# Design review: a nanobody against a TusA family sulfurtransferase

The target was a sulfurtransferase TusA family protein from the Terrabacteria group.

Target sequence: MTGMTGSPPRILDLRGVGCPLNYVKCRVALDRAAPGERIEMWLDHGEPEENVPRSCEEDGIPVLLVEDSAQGYVRVVVERSEGS

Starting nanobody, numbered sequentially along the chain: EVQLVESGGGLVQPGGSLRLSCAASGSISRIINMAWYRQAPGKGRELVAGISSGGNTLYADSVKGRFTISRDNAKNTLYLQMNSLRPEDTAVYYCAFRLRGRGSPGAENYWGQGTLVTVSS

Backbone model:
């Protein structure tokens, strides 16, 4: 990280990681994040792009963005809740 | 099939305001995410603002405090209120809806045709 405030979301590269291990890795990263911190995940198309955001929503983790990247992976931004 | 139609673009002076609309028609089900993107001449397309099905918003740093994304759930319409416009906001603005697909795992992405916003004296 290069900045103290306004830092970009931390990248969690989950390409090649299948369900449910990709979600386990997401939860570990969120547990280690500061409240309000954002994590950008890179997911494969298919089951990962469906299941990881759904699991986040089911567990009350805010999903802020889901979009395709030019490189062919799906970008998903989530946030560590203040009350977590 | 889903069609997205943007409107509200035009020519405006620096400091002015515009409100973009994106009307969705067709079979809309299970919206995952809605967003506004823009593409300036000679540049790649960049995210401007997004809003999830749960109402969570995300803004590009360059527009925070000046632009507001919102939606009308009853009309499947997405809005972008753009205030304090600057020449660097000049671009074609696109709306995009991401829906859960009906077939194999995955999602369906729909894009509008774009609406031009020009900010110039």
């Amino acid at each position: 990280m290069t900045g103290m405030t306004g830092s970009p979301p931390r990248i969690l590269d989950l390409r090649g990681v299948g369900c449910p291990l990709n979600y386990v890795k997401c939860r570990v990263a969120l547990d280690r994040a500061a409240p309000g911190e954002r994590i950008e995940m890179w997911l494969d198309h298919g089951e990962p792009e469906e299941n990881v955001p759904r699991s986040c929503e089911e567990d009350g983790i805010p999903v802020l963005l889901v979009e395709d990247s030019a490189q062919g992976y799906v970008r998903v931004v989530v946030e560590r809740s203040e009350g977590s | 099939e889903v069609q997205l139609v943007e409107s509200g673009g035009g020519l405006v002076q620096p400091g002015g305001s515009l409100r973009l609309s994106c009307a969705a028609s067709g079979s809309i089900s299970r919206i995952i995410n809605m967003a506004w993107y823009r593409q300036a001449p000679g540049k790649g397309r960049e995210l401007v603002a997004g809003i999830s099905s749960g109402g969570n918003t995300l803004y590009a740093d360059s527009v925070k405090g000046r632009f507001t994304i919102s939606r009308d759930n009853a009309k499947n319409t997405l809005y972008l209120q753009m205030n304090s416009l600057r020449p660097e906001d000049t671009a074609v603005y696109y709306c995009a809806f991401r829906l859960r697909g009906r077939g194999s795992p995955g999602a369906e992405n729909y894009w509008g045709q774009g609406t031009l916003v020009t900010v110039s004296s």

Binding was never measured, and every structure and outcome described here is a computed prediction.

## N33→P and N109→T

The nanobody mutations N33→P and N109→T were together predicted to stabilize the complex. In CDR1, N33 had rested against target L65 and hydrogen-bonded to the backbone of target V66. Proline gave up that bond but lay along target V63, L64, L65 and V66, a nonpolar stretch that plausibly suited its ring. In CDR3, N109 had hydrogen-bonded to target D68, which threonine only grazed.

Nanobody T57 also gained a backbone hydrogen bond to target R38, while nanobody I32, N56 and L58 lost some packing. Neither mutation could be credited alone, and both were carried forward in the current lead.

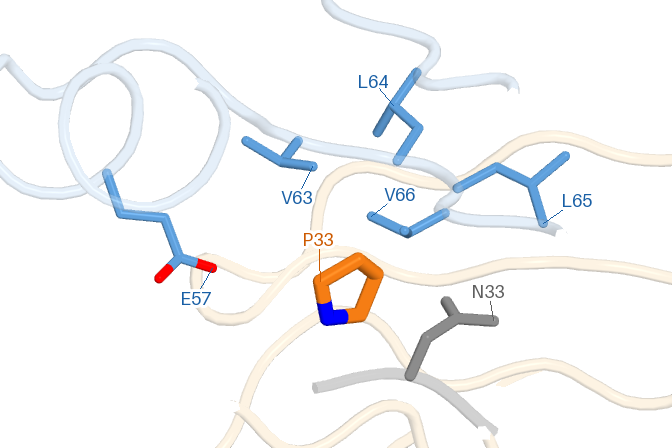
N33→P beside target V63, L64, L65 and V66, with the old side chain gray, the new one orange and target residues blue. Here and below, any dashes link polar atoms that lie close in one sampled model; the text goes by what most predictions agree on, which may be fewer bonds.

## G50→R and R100→K

The mutant carrying G50→R and R100→K scored far below the current lead. G50 in CDR2 had just brushed target L64, while R100 in CDR3 had lain against target E50 and the similarly charged R54. The mutant could not be placed reliably on the target. An arginine may have been too large for the space glycine occupied, though the lysine could also have contributed.

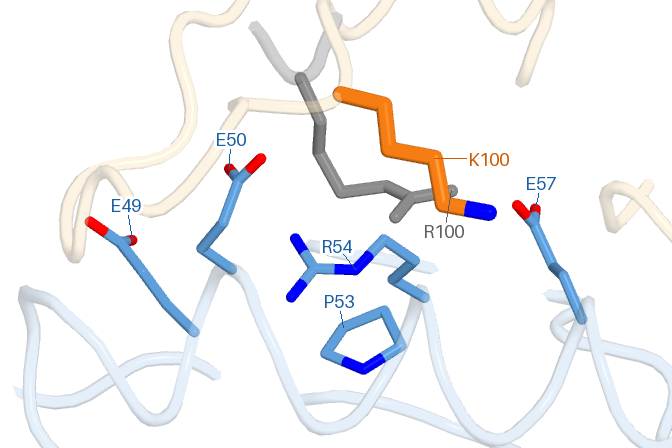
R100→K overlaid on the earlier pose, near target E49, E50, R54 and E57.

## S52→R and R102→V

Pairing S52→R with R102→V was predicted to diminish binding sharply. S52 in CDR2 had sat against target L64, whereas R102 in CDR3 had no lasting contact. No dependable binding geometry emerged. Crowding at position 52 seemed the likelier cause, because a long, charged side chain had replaced a small one beside a nonpolar surface.

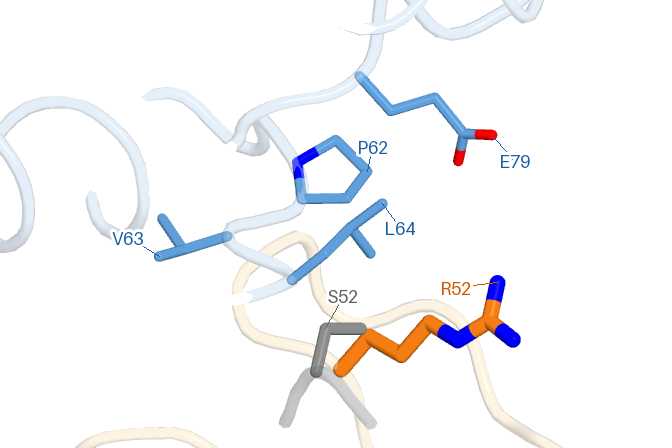
S52→R with target P62, V63, L64 and E79.

## L58→F and S104→N

L58→F and S104→N were predicted to destabilize the complex severely. L58 in CDR2 had nestled against target M4 and L64, and S104 in CDR3 had only skimmed target E50. The mutant's placement was uncertain. Phenylalanine is hydrophobic like leucine, but its broad, rigid ring may have fitted this spot poorly. Its effect was not separated from that of S104→N.

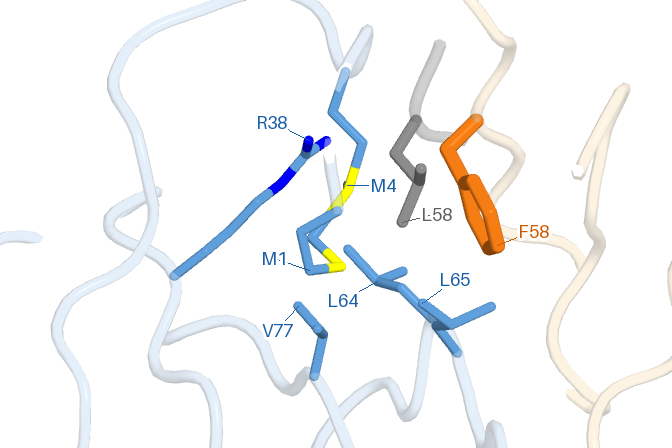
L58→F among target M4, R38, L64, L65 and V77.

## Y59→S

With Y59→S alone, the mutant scored about level with the current lead. The CDR2 tyrosine had made glancing contact with target G3 and M4. Serine formed a backbone-to-backbone hydrogen bond with target T5, and nanobody L47 and S52 picked up packing against target M4 and P62, respectively. The aromatic ring appeared dispensable, but the added contacts brought no clear benefit and the mutation was not kept.

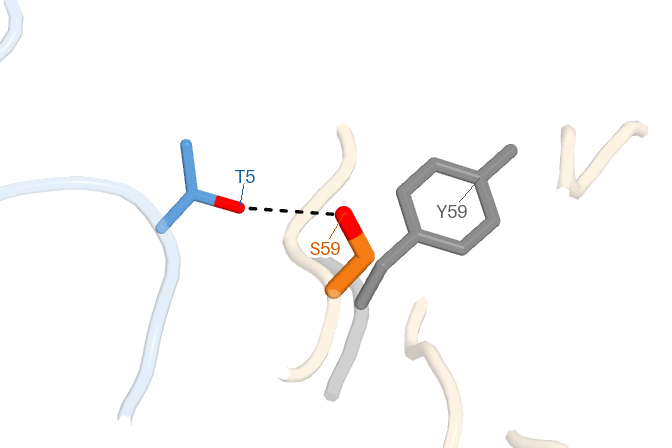
Y59→S next to target T5.

## I51→L and G106→Q

Combining I51→L with G106→Q put the mutant far below the current lead. I51 in CDR2 had scarcely reached target L64, while the backbone of G106 in CDR3 had hydrogen-bonded to target E49. The prediction gave no trustworthy arrangement for the new complex. Different branching at position 51 or extra bulk at 106 could have disturbed the shape of either loop.

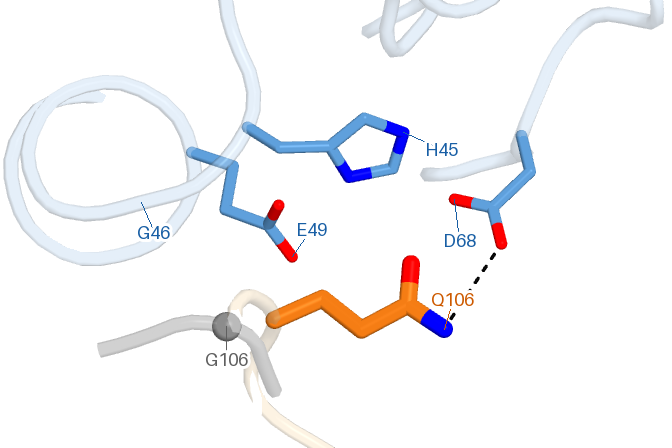
G106→Q with target H45, G46, E49 and D68.

## I51→T and T109→I

I51→T together with T109→I was predicted to diminish binding greatly. Both old side chains had been marginal at the interface, I51 beside target L64 and T109 beside target D68. Such faint contacts did not explain why the mutant lacked a credible binding position. I51 commonly faces into the core of a nanobody, so a polar replacement might have loosened the support beneath CDR2.

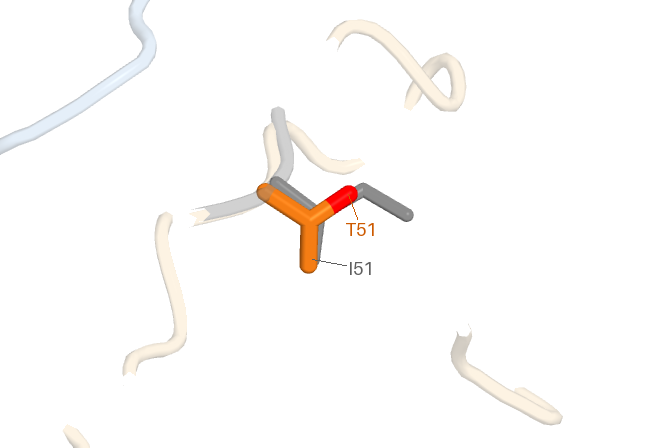
I51→T, with no target residue near enough to be drawn.

## S52→E

The single mutation S52→E was predicted to destabilize the complex strongly. Serine had fitted against target L64, and with glutamate the nanobody no longer settled convincingly on the target. Here the loss could be assigned to one position. Since the mutant with oppositely charged arginine had also fared badly, limited room was a simpler inference than the sign of the charge.

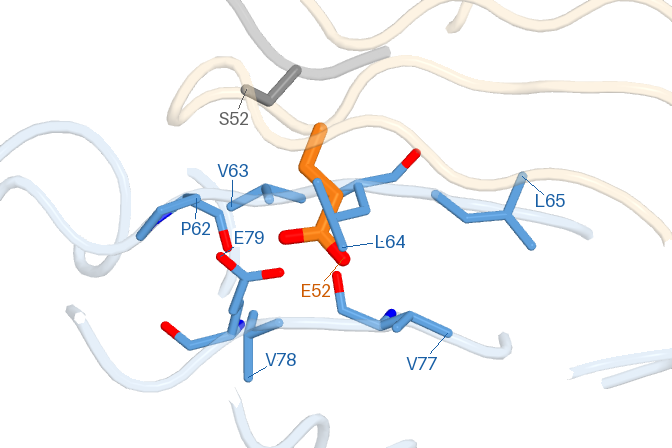
S52→E superimposed on the earlier pose, beside target P62, V63, L64 and E79.

## A35→V and R102→I

The A35→V and R102→I mutant scored far below the current lead. A35 in CDR1 had lightly touched target L65, and R102 had no persistent partner. The new contacts could not be read with confidence. Valine may have crowded the approach to the target strand, but both mutants that replaced R102 had now done poorly, so an indirect role for that arginine remained possible.

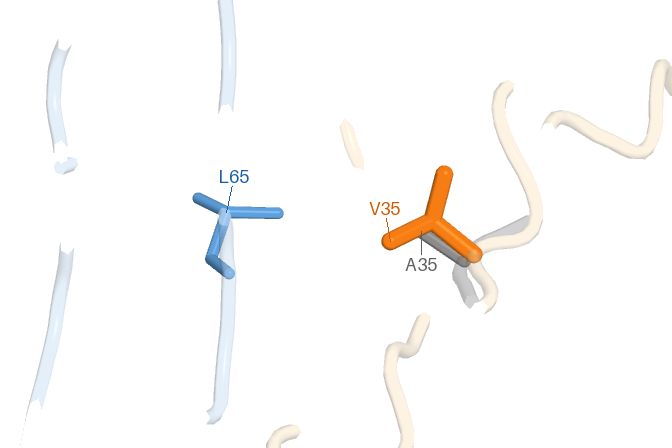
A35→V laid onto the earlier pose, next to target L65.

## R100→T

On its own, R100→T was predicted to boost binding. The arginine had leaned on target E50 and R54, bringing its positive charge close to that of the target arginine. The short, neutral threonine made no steady target contact, while nanobody I32 and S52 gained packing against target V63 and P62, respectively. Relief of charge repulsion probably outweighed the lost packing. This mutant became the current lead.

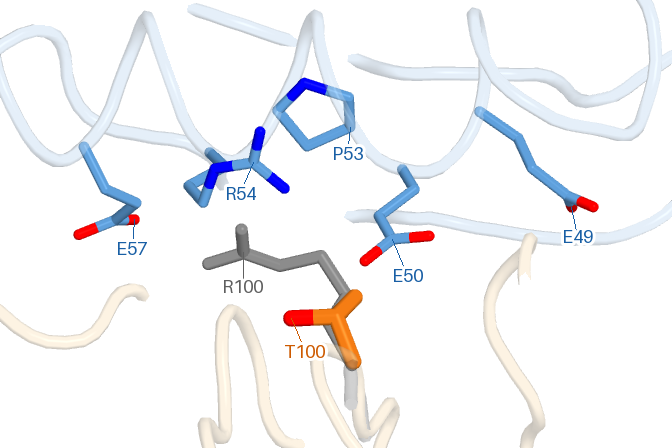
R100→T with target E49, E50, P53, R54 and E57.

## R98→T and G106→A

R98→T with G106→A left predicted binding essentially unchanged. R98 in CDR3 had formed salt bridges with target E49 and D68 and lain against target V66, and threonine retained only the packing. At position 106, a backbone hydrogen bond to target E50 dwindled to a light touch.

Elsewhere, nanobody R30 met target E57 and nanobody N56 hydrogen-bonded to target E79, perhaps offsetting those losses. The salt bridges thus seemed replaceable in this setting. Neither mutation was carried forward.

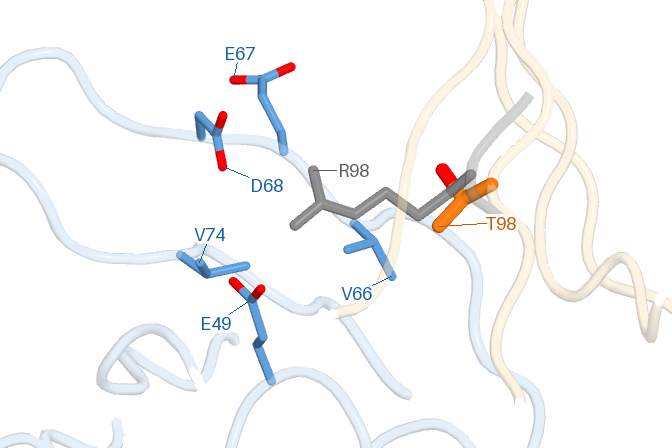
R98→T near target E49, V66, E67 and D68.

## R98→A and T100→W

Introducing R98→A and T100→W was predicted to destabilize the complex heavily. Alanine removed the side chain that had reached target E49, D68 and V66, and tryptophan added a large ring where threonine had made no regular contact. No reliable complex was obtained. Because the salt bridges had been lost without net harm in the R98→T mutant, suspicion fell on reduced packing against target V66 or on the tryptophan's bulk.

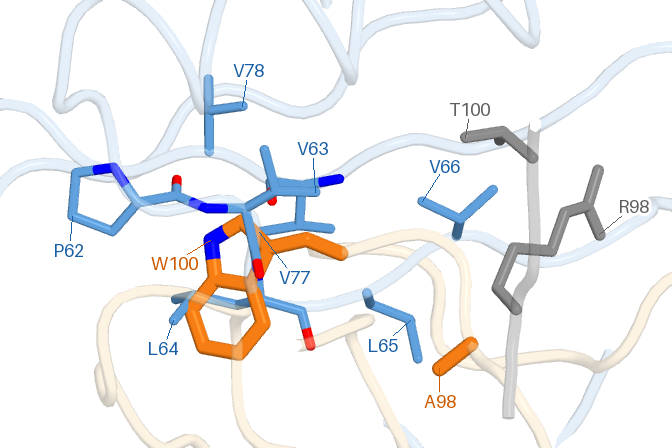
R98→A and T100→W overlaid on the earlier pose, with target P62 through V66, V77 and V78.

## N56→D and G106→A

The mutant with N56→D and G106→A scored below the current lead. In CDR2, aspartate preserved the asparagine's contact with target P62 but set a negative charge near target E79. Nanobody A106 lacked glycine's backbone bond to target E50 and only grazed target E49. G106→A had been tolerated alongside R98→T, which made repulsion between the two acids the more plausible cause, although N56→D was not tested alone.

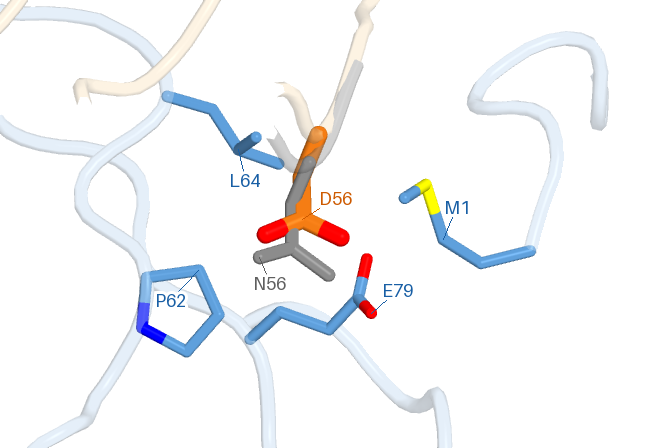
N56→D beside target P62, L64 and E79.

## P33→L and I51→P

P33→L combined with I51→P was predicted to diminish binding steeply. P33 had fitted against target V63, L65 and V66, while I51 had only brushed target V63 and L64. The mutant's position on the target was unresolved. Leucine may have spoiled the compact fit at 33, and proline, which cannot donate a backbone hydrogen bond, may have distorted the start of CDR2.

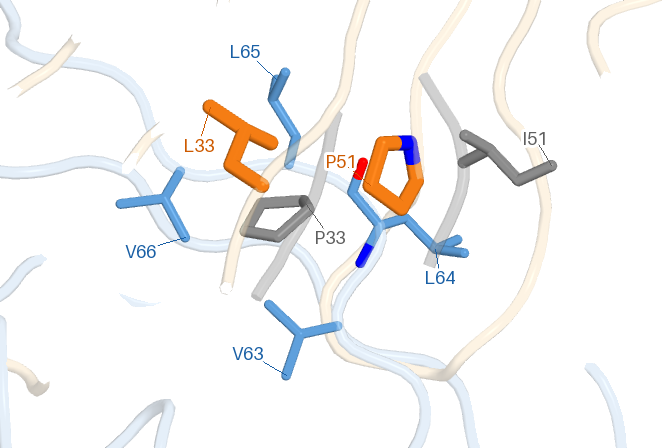
P33→L and I51→P placed on the earlier pose, along target V63 through V66.

## T57→H and L58→I

The neighboring mutations T57→H and L58→I scored far below the current lead. T57 had made a backbone hydrogen bond to target R38, and L58 had contacted target M4, R38, L64 and L65. No well-defined binding mode remained. As with phenylalanine, the isoleucine result suggested that shape mattered at position 58 as well as hydrophobicity, but the histidine could equally have been responsible.

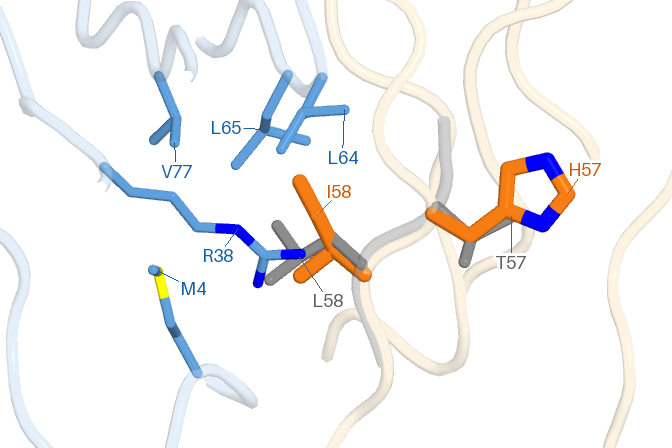
T57→H and L58→I superimposed on the earlier pose, among target M4, R38, L64 and L65.

## G101→L and E108→R

G101→L and E108→R, both in CDR3, were jointly predicted to boost binding. G101 had made a backbone hydrogen bond to target E50, whereas leucine had no lasting target contact, and neither residue at 108 had one. The backbone of nanobody A107 now bonded to target E50, and nanobody N56 gained a hydrogen bond to target E79. Nanobody R98 lost its salt bridge to target D68.

Direct contacts of the new side chains did not explain the gain. The loop may have adopted a more favorable shape, or its more positive charge may have suited the acidic target surface. Both mutations entered the current lead.

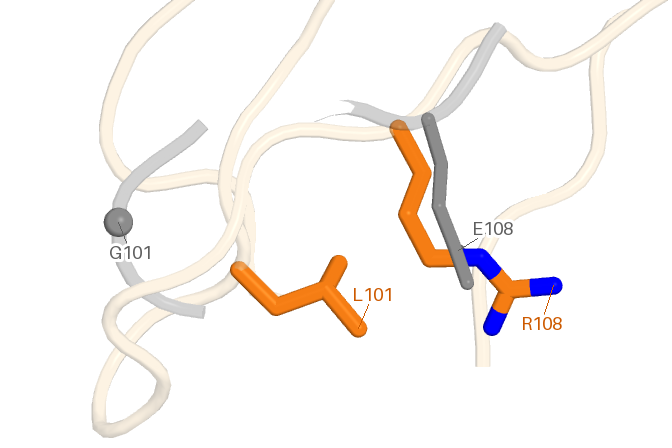
G101→L and E108→R, with the old nanobody laid onto the new pose and no target residue close enough to draw.

## R98→N and S104→E

With R98→N and S104→E, the mutant scored far below the current lead. R98 had held a salt bridge to target E49 and rested on target V66. The nanobody now sat differently, with N98 hydrogen-bonded to the backbone of target V63. Position 104 had no steady contact before or after. Asparagine may have failed to supply the packing that arginine and threonine both offered, or the added glutamate may have been unfavorable near an acidic surface.

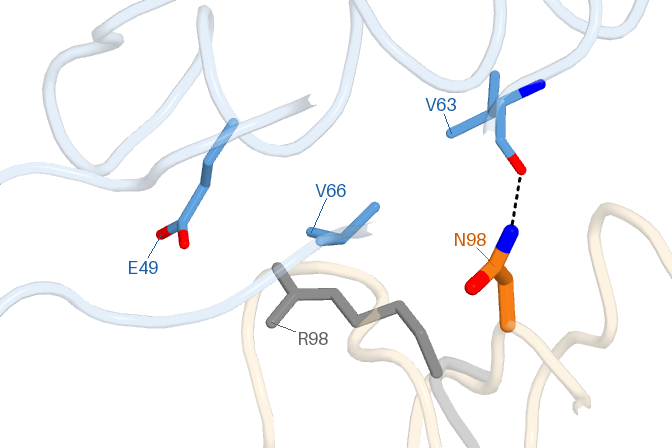
R98→N with target E49, V63 and V66.

## The resulting design

The best design overall carried N33→P, R100→T, G101→L, E108→R and N109→T. It scored far above the starting nanobody, and its interface was predicted with moderate confidence.

Final sequence: EVQLVESGGGLVQPGGSLRLSCAASGSISRIIPMAWYRQAPGKGRELVAGISSGGNTLYADSVKGRFTISRDNAKNTLYLQMNSLRPEDTAVYYCAFRLTLRGSPGARTYWGQGTLVTVSS

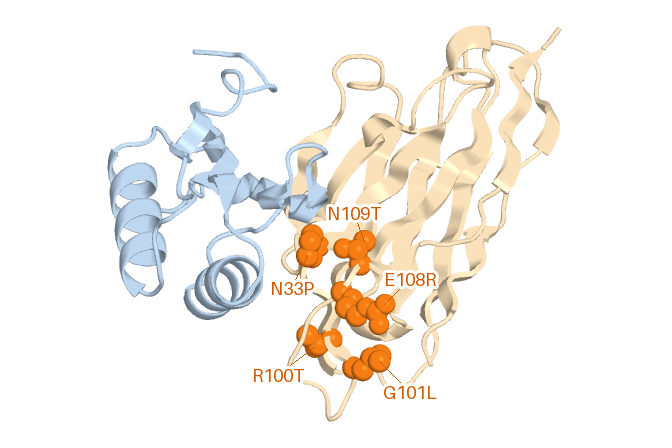
The whole final complex, with the target pale blue, the nanobody pale orange and side chains that differ from the start as orange spheres.

## What the predictions favored

The predictions favored close nonpolar packing along target P62 to V66, where a loop runs into a strand. Nanobody P33 covered target V63, L65 and V66, supported by I32 on target V63, L47 on target L65 and L58 on target L64. A compact proline at 33, leucine at 58 and a small serine at 52, against target P62, were the preferred residues among those tried.

Polar contacts surrounded this patch. Nanobody Y37, S53 and N56 hydrogen-bonded to target E67, E57 and E79, respectively, although Y37 and S53 were never varied. Nanobody T57 and A107 made backbone bonds to target R38 and E50. Nanobody R98 paired with target E49, but its packing on target V66 may have mattered more than its charge. Elsewhere in CDR3, the predictions favored a small neutral residue at 100, and L101 with R108 as a pair.

They argued against positive charge beside target R54, negative charge beside target E79 and long side chains at nanobody position 52. Enlarging nanobody A35 or G50, or replacing I51, L58, R102 or S104, also accompanied large predicted losses, though always alongside another mutation. The firmest lessons came from single mutations, which favored keeping serine at 52 and replacing arginine with threonine at 100.